# Fitting an antibody to La-related protein 1

The surface this antibody covers on La-related protein 1 (isoform 2) is built mostly from helices, with a little connecting loop. It mixes tyrosine and phenylalanine rings with several arginines, a histidine and a few acidic side chains.

Target sequence: MGSSHHHHHHSQELLKDYIKRQIEYYFSVDNLERDFFLRRKMDADGFLPITLIASFHRVQALTTDISLIFAALKDSKVVEIVDEKVRRREEPEKWPLPP

The binder is an antibody Fv, which starts as: VH: QVQLQESGPGLVAPSQSLSITCTVSGFPLEFEAINWVRQPPGKGLEWLGMIAFGDITSYNSALKSRLSISKDNSKSQVFLKMNSLHTDDTARYYCARQGASGGMYWGQGTTVTVSS VL: DIVLTQSPASLSASVGETVTITCRASGNLDNKVAWYQQKQGKSPQLLVYYADYLEDGVPSRFSGSGSGTQYSLKINSLQPDDFGSYYCQHDGLKWTFGGGTKLEIK

Predicted complex (target, then binder):
């Protein structure tokens, strides 16, 4: 068991934390009140495809690996994943806007 | 309400350094990307750089050696520093908030004149 | 780095005409394109984002279109208040602006 393996695992956990916090911010009330682009892309149930979220440049700056995004969001208390789509857990249907 | 306000020195001598502060309100600075843009009189818009979550920065390649962008999330402030000023650096300097995949909120800008 | 070529650089048109401004990119922008209007002495004002989404409060006579490397801003039924400069922008990790189009009303 080498220190590089422990260091790599620690760095990957930090990266997942950054990915989670960036994406949770997108679904925060503070952001959604002003982010009409996201709200117009949401379906009626408040879902966005994870592939759309992964295409955002600030997410791409952290990772291009969709599997890592899934892993990062697995334990989120702010968002939930269903069928490769992501939505806010609390009042998810409040936010969609007509296209 | 989202607001951005730039504060700078107005007049600066050549070879000195420029420091501009962008004070923001109506959103949490920590997770946002803040961009700096300048516009020389009568000319187009030139991107200078940005700072985002985790203090991740990116700079205009032609100006990178002279630029530094930093922030203080607790004060809701973003700082632009530009060294070794030339008269060509005379411009209106803006900070702007970048939305998730579109939408921009711009400050009113502050004019900086580099002159003897 | 992406280069944006905006044309025309200047344009004179009459009230009521339809004008089109184009923005061509050196690489695929994936629709991450914004258009701005700038009045003299003012900050840029967002018109269109993500290629064809109209910003709230912008008149519907403005529209954006395009994909890949070529994008356009169209202004139908030109009004006197539309005088000013227009810029396209790639909203990427690094921002890139077009050179601008100065629109003068005859």

Binder residues carry the prefix H: for the heavy chain or L: for the light chain, and target residues have none. Numbering is sequential along each chain. All structures and binding effects here are computational predictions, with no experimental measurements behind them. Each variant is made from, and compared with, the best design so far, called the template.

## 1. H:Phe53 to Trp

With H:Phe53 mutated to Trp, predicted binding is much weaker. In the template, this CDR-H2 ring rests against Tyr18 and Arg21. The variant cannot be placed on the target with confidence, so it is only an inference that the larger indole does not fit.

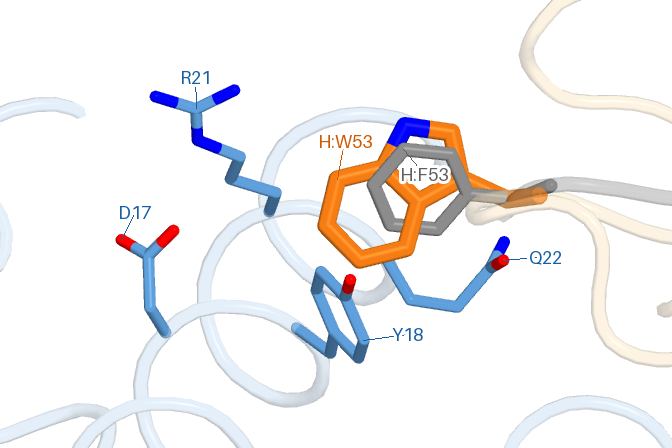
H:Phe53 to Trp near Tyr18 and Arg21, with the old side chain in gray, the new one in orange and target residues in blue. In every panel, a dashed line is a polar contact in that particular model; only those that persist from model to model count as bonds in the text.

## 2. L:Leu93 to Ile

Changing L:Leu93 to Ile leaves computed binding about the same. Leucine in CDR-L3 touches His57, and isoleucine keeps that contact while also reaching Gln60. Either hydrophobic shape seems to serve, and the template keeps leucine.

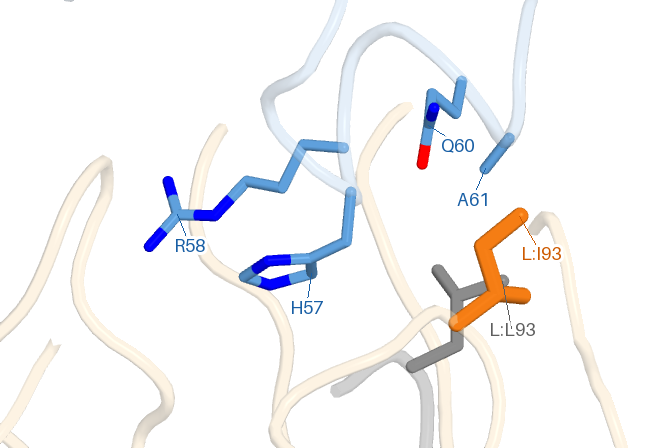
L:Leu93 to Ile beside His57 and Gln60.

## 3. H:Phe31 to Tyr

The mutation of H:Phe31 to Tyr is predicted to be harmless but brings no gain, so phenylalanine stays. Both rings lie against Arg21 and Tyr25 from their place in CDR-H1. The shared ring probably does the work, with little help from the hydroxyl.

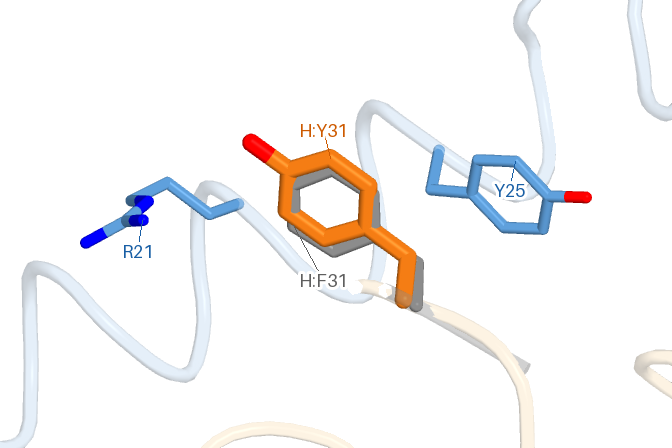
H:Phe31 to Tyr with Arg21 and Tyr25.

## 4. L:Gly92 to Ser

Mutating L:Gly92 to Ser is expected to enhance affinity, and this variant becomes the template. The CDR-L3 residue only grazes His57 before and after, while elsewhere H:Phe53 gains contact with Gln22. Serine may steady the loop, being less flexible than glycine, but its own contacts do not explain the gain.

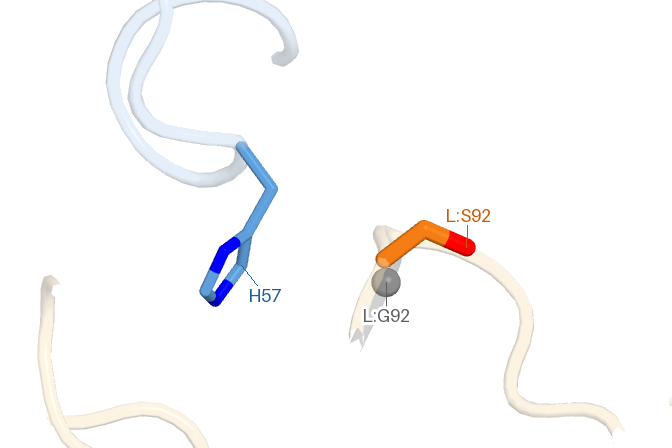
L:Gly92 to Ser near His57.

## 5. H:Gln98 to Asn

Computed binding goes down when H:Gln98 changes to Asn, so glutamine remains. In CDR-H3, both residues lie against His57 and hydrogen-bond to it, and asparagine adds a backbone hydrogen bond to Arg58. L:Leu93 now reaches Gln60, but H:Phe53 loses Gln22 and H:Ile56 loses Leu62. In this template, the cost may come from those CDR-H2 losses.

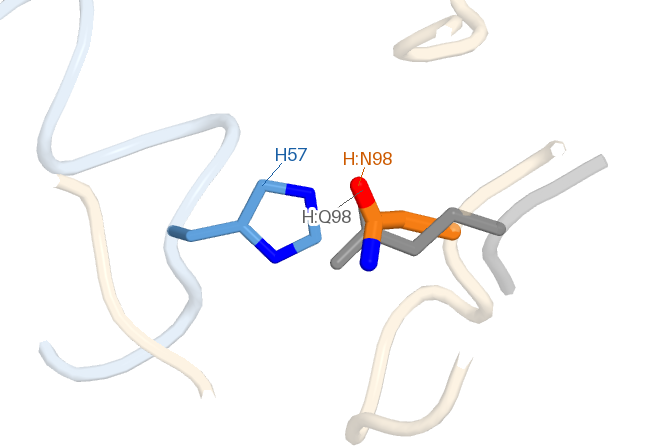
H:Gln98 to Asn beside His57.

## 6. H:Gly99 to Leu

For H:Gly99 to Leu, the predicted effect is negative. This CDR-H3 glycine brushes His57 and Arg58, whereas leucine finds no lasting contact. A salt bridge gained between L:Asp56 and Arg40 does not compensate. The loop may need glycine's small size or backbone freedom.

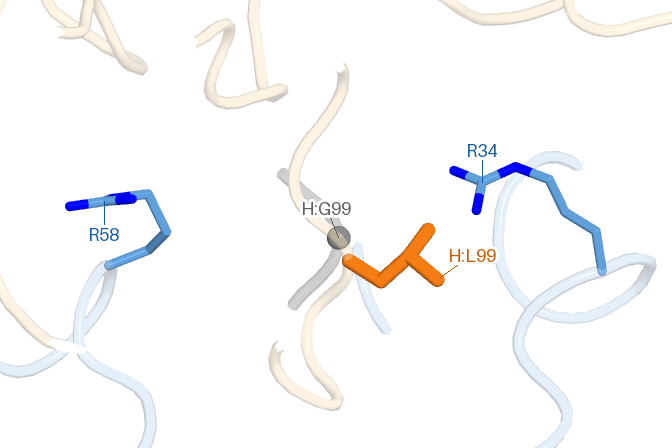
H:Gly99 to Leu with Arg34 and Arg58.

## 7. H:Glu32 to Ile

Changing H:Glu32 to Ile is expected to reduce affinity sharply. The CDR-H1 glutamate sits against Tyr25, hydrogen-bonds to it and forms a salt bridge with Arg58. Isoleucine can make neither polar interaction, which may be why no reliable bound arrangement emerges.

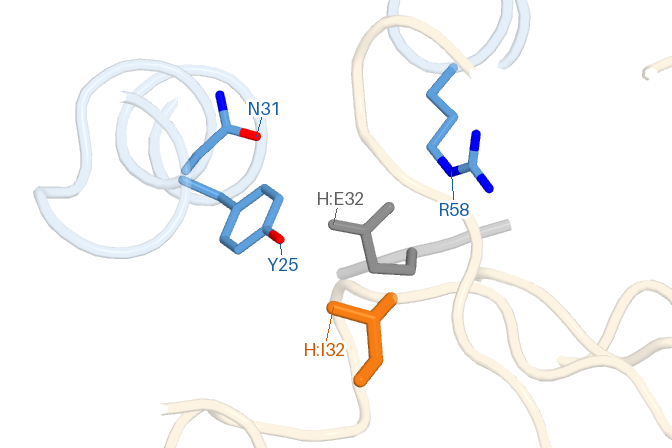
H:Glu32 to Ile among Tyr25, Asn31 and Arg58.

## 8. H:Ala33 to Asp

The neighboring mutation, H:Ala33 to Asp, is predicted to be very harmful. Alanine's methyl group tucks against Arg58, while the variant's placement is too uncertain to assign contacts. An acid near arginine can look attractive, but a carboxylate needs room and suitable geometry to repay the loss of its surrounding water. This spot may lack both.

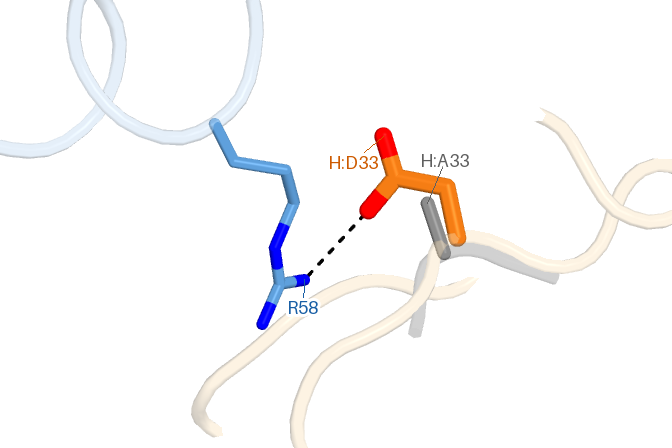
H:Ala33 to Asp next to Arg58.

## 9. H:Gly99 to Tyr

Mutating H:Gly99 to Tyr makes predicted binding weaker. Despite its size, tyrosine only skims His57 and Arg58, as glycine does, and H:Phe53 loses contact with Gln22. As with leucine, the added bulk seems to disturb the fit without supplying useful packing.

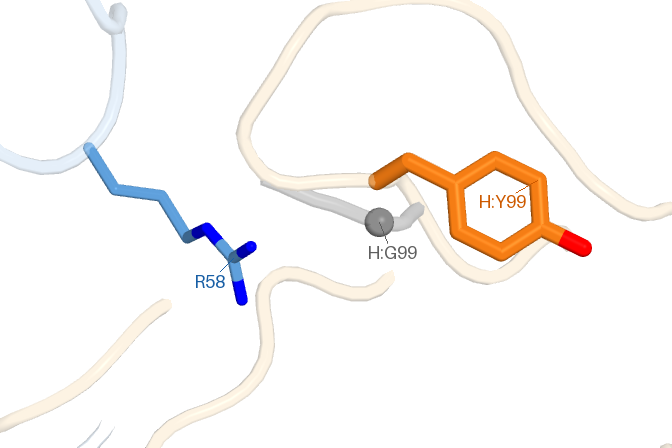
H:Gly99 to Tyr near Arg58.

## 10. H:Ala52 to Met

With H:Ala52 changed to Met, computed binding goes up, and the mutation joins the template. Alanine in CDR-H2 has no consistent contact with the target, but methionine reaches Arg58 and Ala61. Its long, flexible, nonpolar side chain plausibly fills space that alanine leaves empty. Elsewhere, L:Lys32 gains packing against Ser55 and H:Phe53 loses Gln22.

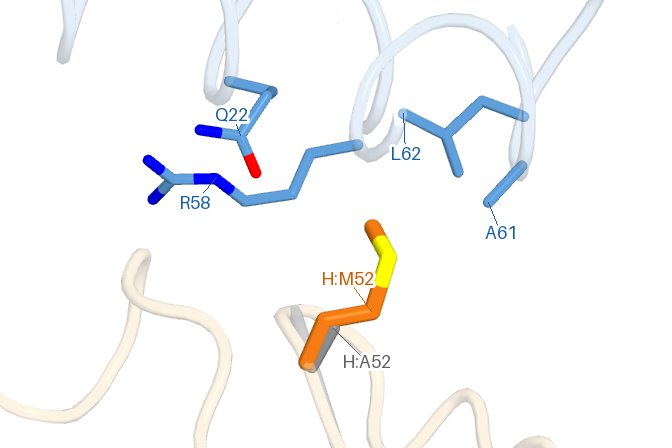
H:Ala52 to Met with Gln22, Arg58, Ala61 and Leu62.

## 11. L:Tyr53 to Arg

The predicted effect of L:Tyr53 to Arg is strongly negative. This CDR-L2 tyrosine lies against Phe37 and Lys41 and hydrogen-bonds to the lysine. Arginine keeps the Phe37 contact but brings a positive charge close to Lys41, making repulsion a likely cause. L:Lys32 also loses its hold on Ser55, and H:Gln98 its packing with His57.

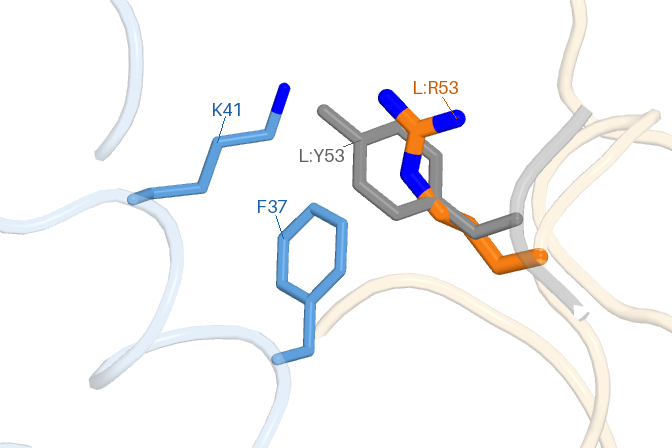
L:Tyr53 to Arg beside Phe37 and Lys41.

## 12. H:Phe31 to Trp

Mutating H:Phe31 to Trp is expected to reduce affinity. Tryptophan preserves the packing against Arg21 and Tyr25 and the backbone hydrogen bond to Arg58, but the backbone bond to Gln22 disappears. Since tyrosine is tolerated, the wider double ring may be nudging the backbone out of position.

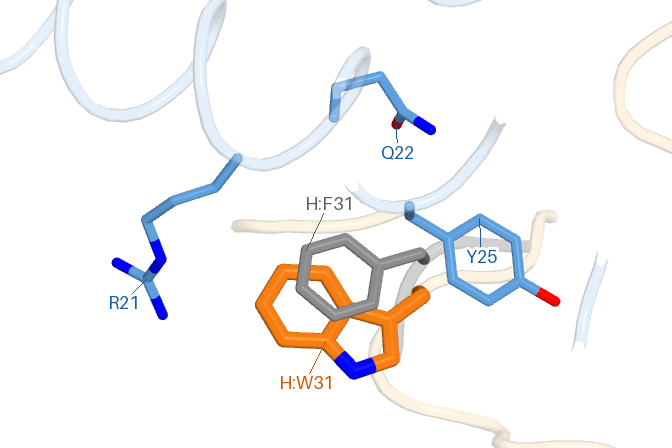
H:Phe31 to Trp with Arg21, Gln22 and Tyr25.

## 13. L:Tyr50 to Val

Changing L:Tyr50 to Val is predicted to be helpful, and valine is carried forward. The CDR-L2 tyrosine leans on Phe37, which valine hardly reaches. L:Tyr53 gains a hydrogen bond to Arg40 and L:Trp95 meets His57, while packing is lost between H:Ile56 and Leu62, H:Gln98 and His57, and L:Lys32 and Ser55. The smaller residue may let the interface resettle, though these mixed changes give no clear explanation.

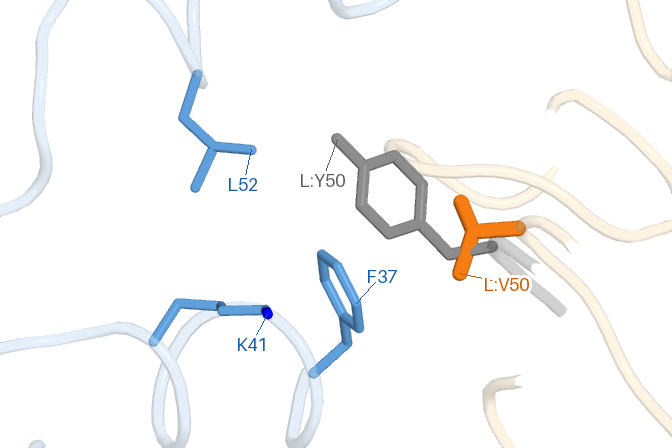
L:Tyr50 to Val near Phe37, Lys41 and Leu52.

## 14. H:Gln98 to Asn

On the current template, H:Gln98 to Asn leaves predicted binding essentially unchanged, and glutamine stays. Both residues make a backbone hydrogen bond to Arg58, and asparagine adds packing with His57. The CDR-H2 contacts lost in variant 5 are already absent, which may be why the same mutation now costs nothing.

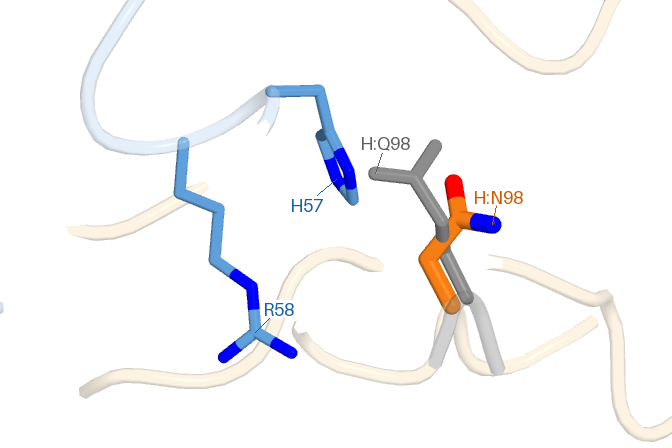
H:Gln98 to Asn with His57 and Arg58.

## 15. H:Gly99 to Asp

Computed binding goes down steeply when H:Gly99 changes to Asp. Like glycine, aspartate only brushes Arg58, forming no salt bridge. H:Ala100 gains contact with Phe56, and L:Tyr53 trades Arg40 for Lys41. An unpaired charge may add to the cost of replacing this glycine.

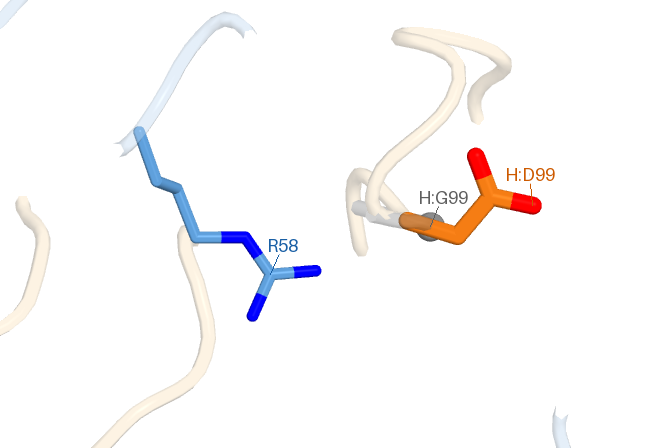
H:Gly99 to Asp near Arg58.

## 16. H:Ala100 to Ser and L:Asp30 to Asn

Together, H:Ala100 to Ser and L:Asp30 to Asn make predicted binding stronger, and both are kept. Serine in CDR-H3 retains alanine's packing against Tyr26 and adds a hydrogen bond to Asp35. The CDR-L1 residue has no persistent target contact in either form, and L:Tyr53 loses its bond to Arg40. The new hydrogen bond is a plausible contributor, but neither mutation is tested alone, so neither can take the credit.

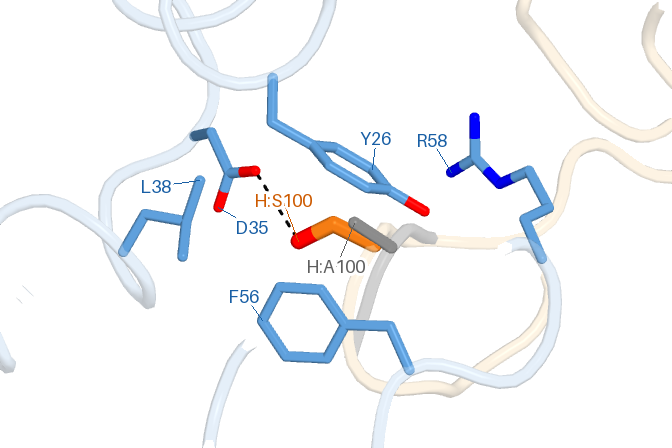
H:Ala100 to Ser with Tyr26, Asp35, Leu38, Phe56 and Arg58.

## The resulting design

Variant 16 is the best overall: VH: QVQLQESGPGLVAPSQSLSITCTVSGFPLEFEAINWVRQPPGKGLEWLGMIMFGDITSYNSALKSRLSISKDNSKSQVFLKMNSLHTDDTARYYCARQGSSGGMYWGQGTTVTVSS VL: DIVLTQSPASLSASVGETVTITCRASGNLNNKVAWYQQKQGKSPQLLVYVADYLEDGVPSRFSGSGSGTQYSLKINSLQPDDFGSYYCQHDSLKWTFGGGTKLEIK

It carries H:Ala52 to Met, H:Ala100 to Ser, L:Asp30 to Asn, L:Tyr50 to Val and L:Gly92 to Ser. Its predicted binding is much stronger than that of the starting design, and its interface is modelled with confidence.

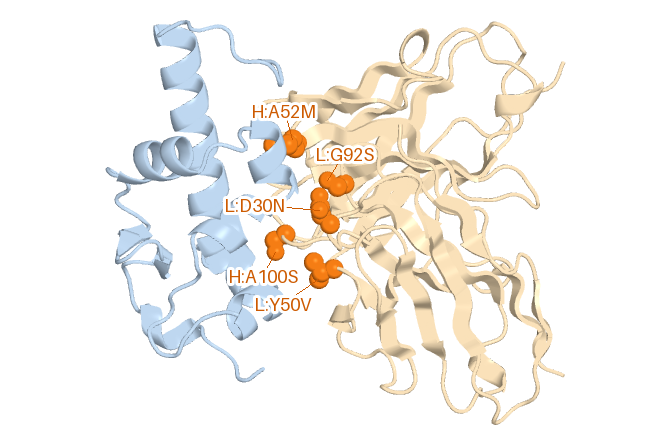
The final complex, with the target in pale blue, the binder in pale orange and side chains that differ from the start as orange spheres.

## What this target wants

Around Tyr18, Arg21 and Tyr25, the predictions favor single aromatic rings: Phe at H:53 and Phe or Tyr at H:31. Around Arg58, they favor a salt bridge from H:Glu32, small residues at H:Ala33 and H:Gly99, and the long nonpolar reach of H:Met52. A small hydrogen-bond donor at H:100 appears to suit Asp35, although that evidence comes from a paired mutation.

On the light chain, the predictions favor tyrosine at L:53 against Phe37, the smaller valine at L:50 and serine at L:92. They argue against tryptophan at H:31 or H:53, a nonpolar replacement for H:Glu32, a positive charge facing Lys41, and replacing H:Gly99. They also disfavor aspartate at H:33 or H:99, which suggests that being near Arg58 is not enough to make an acid useful.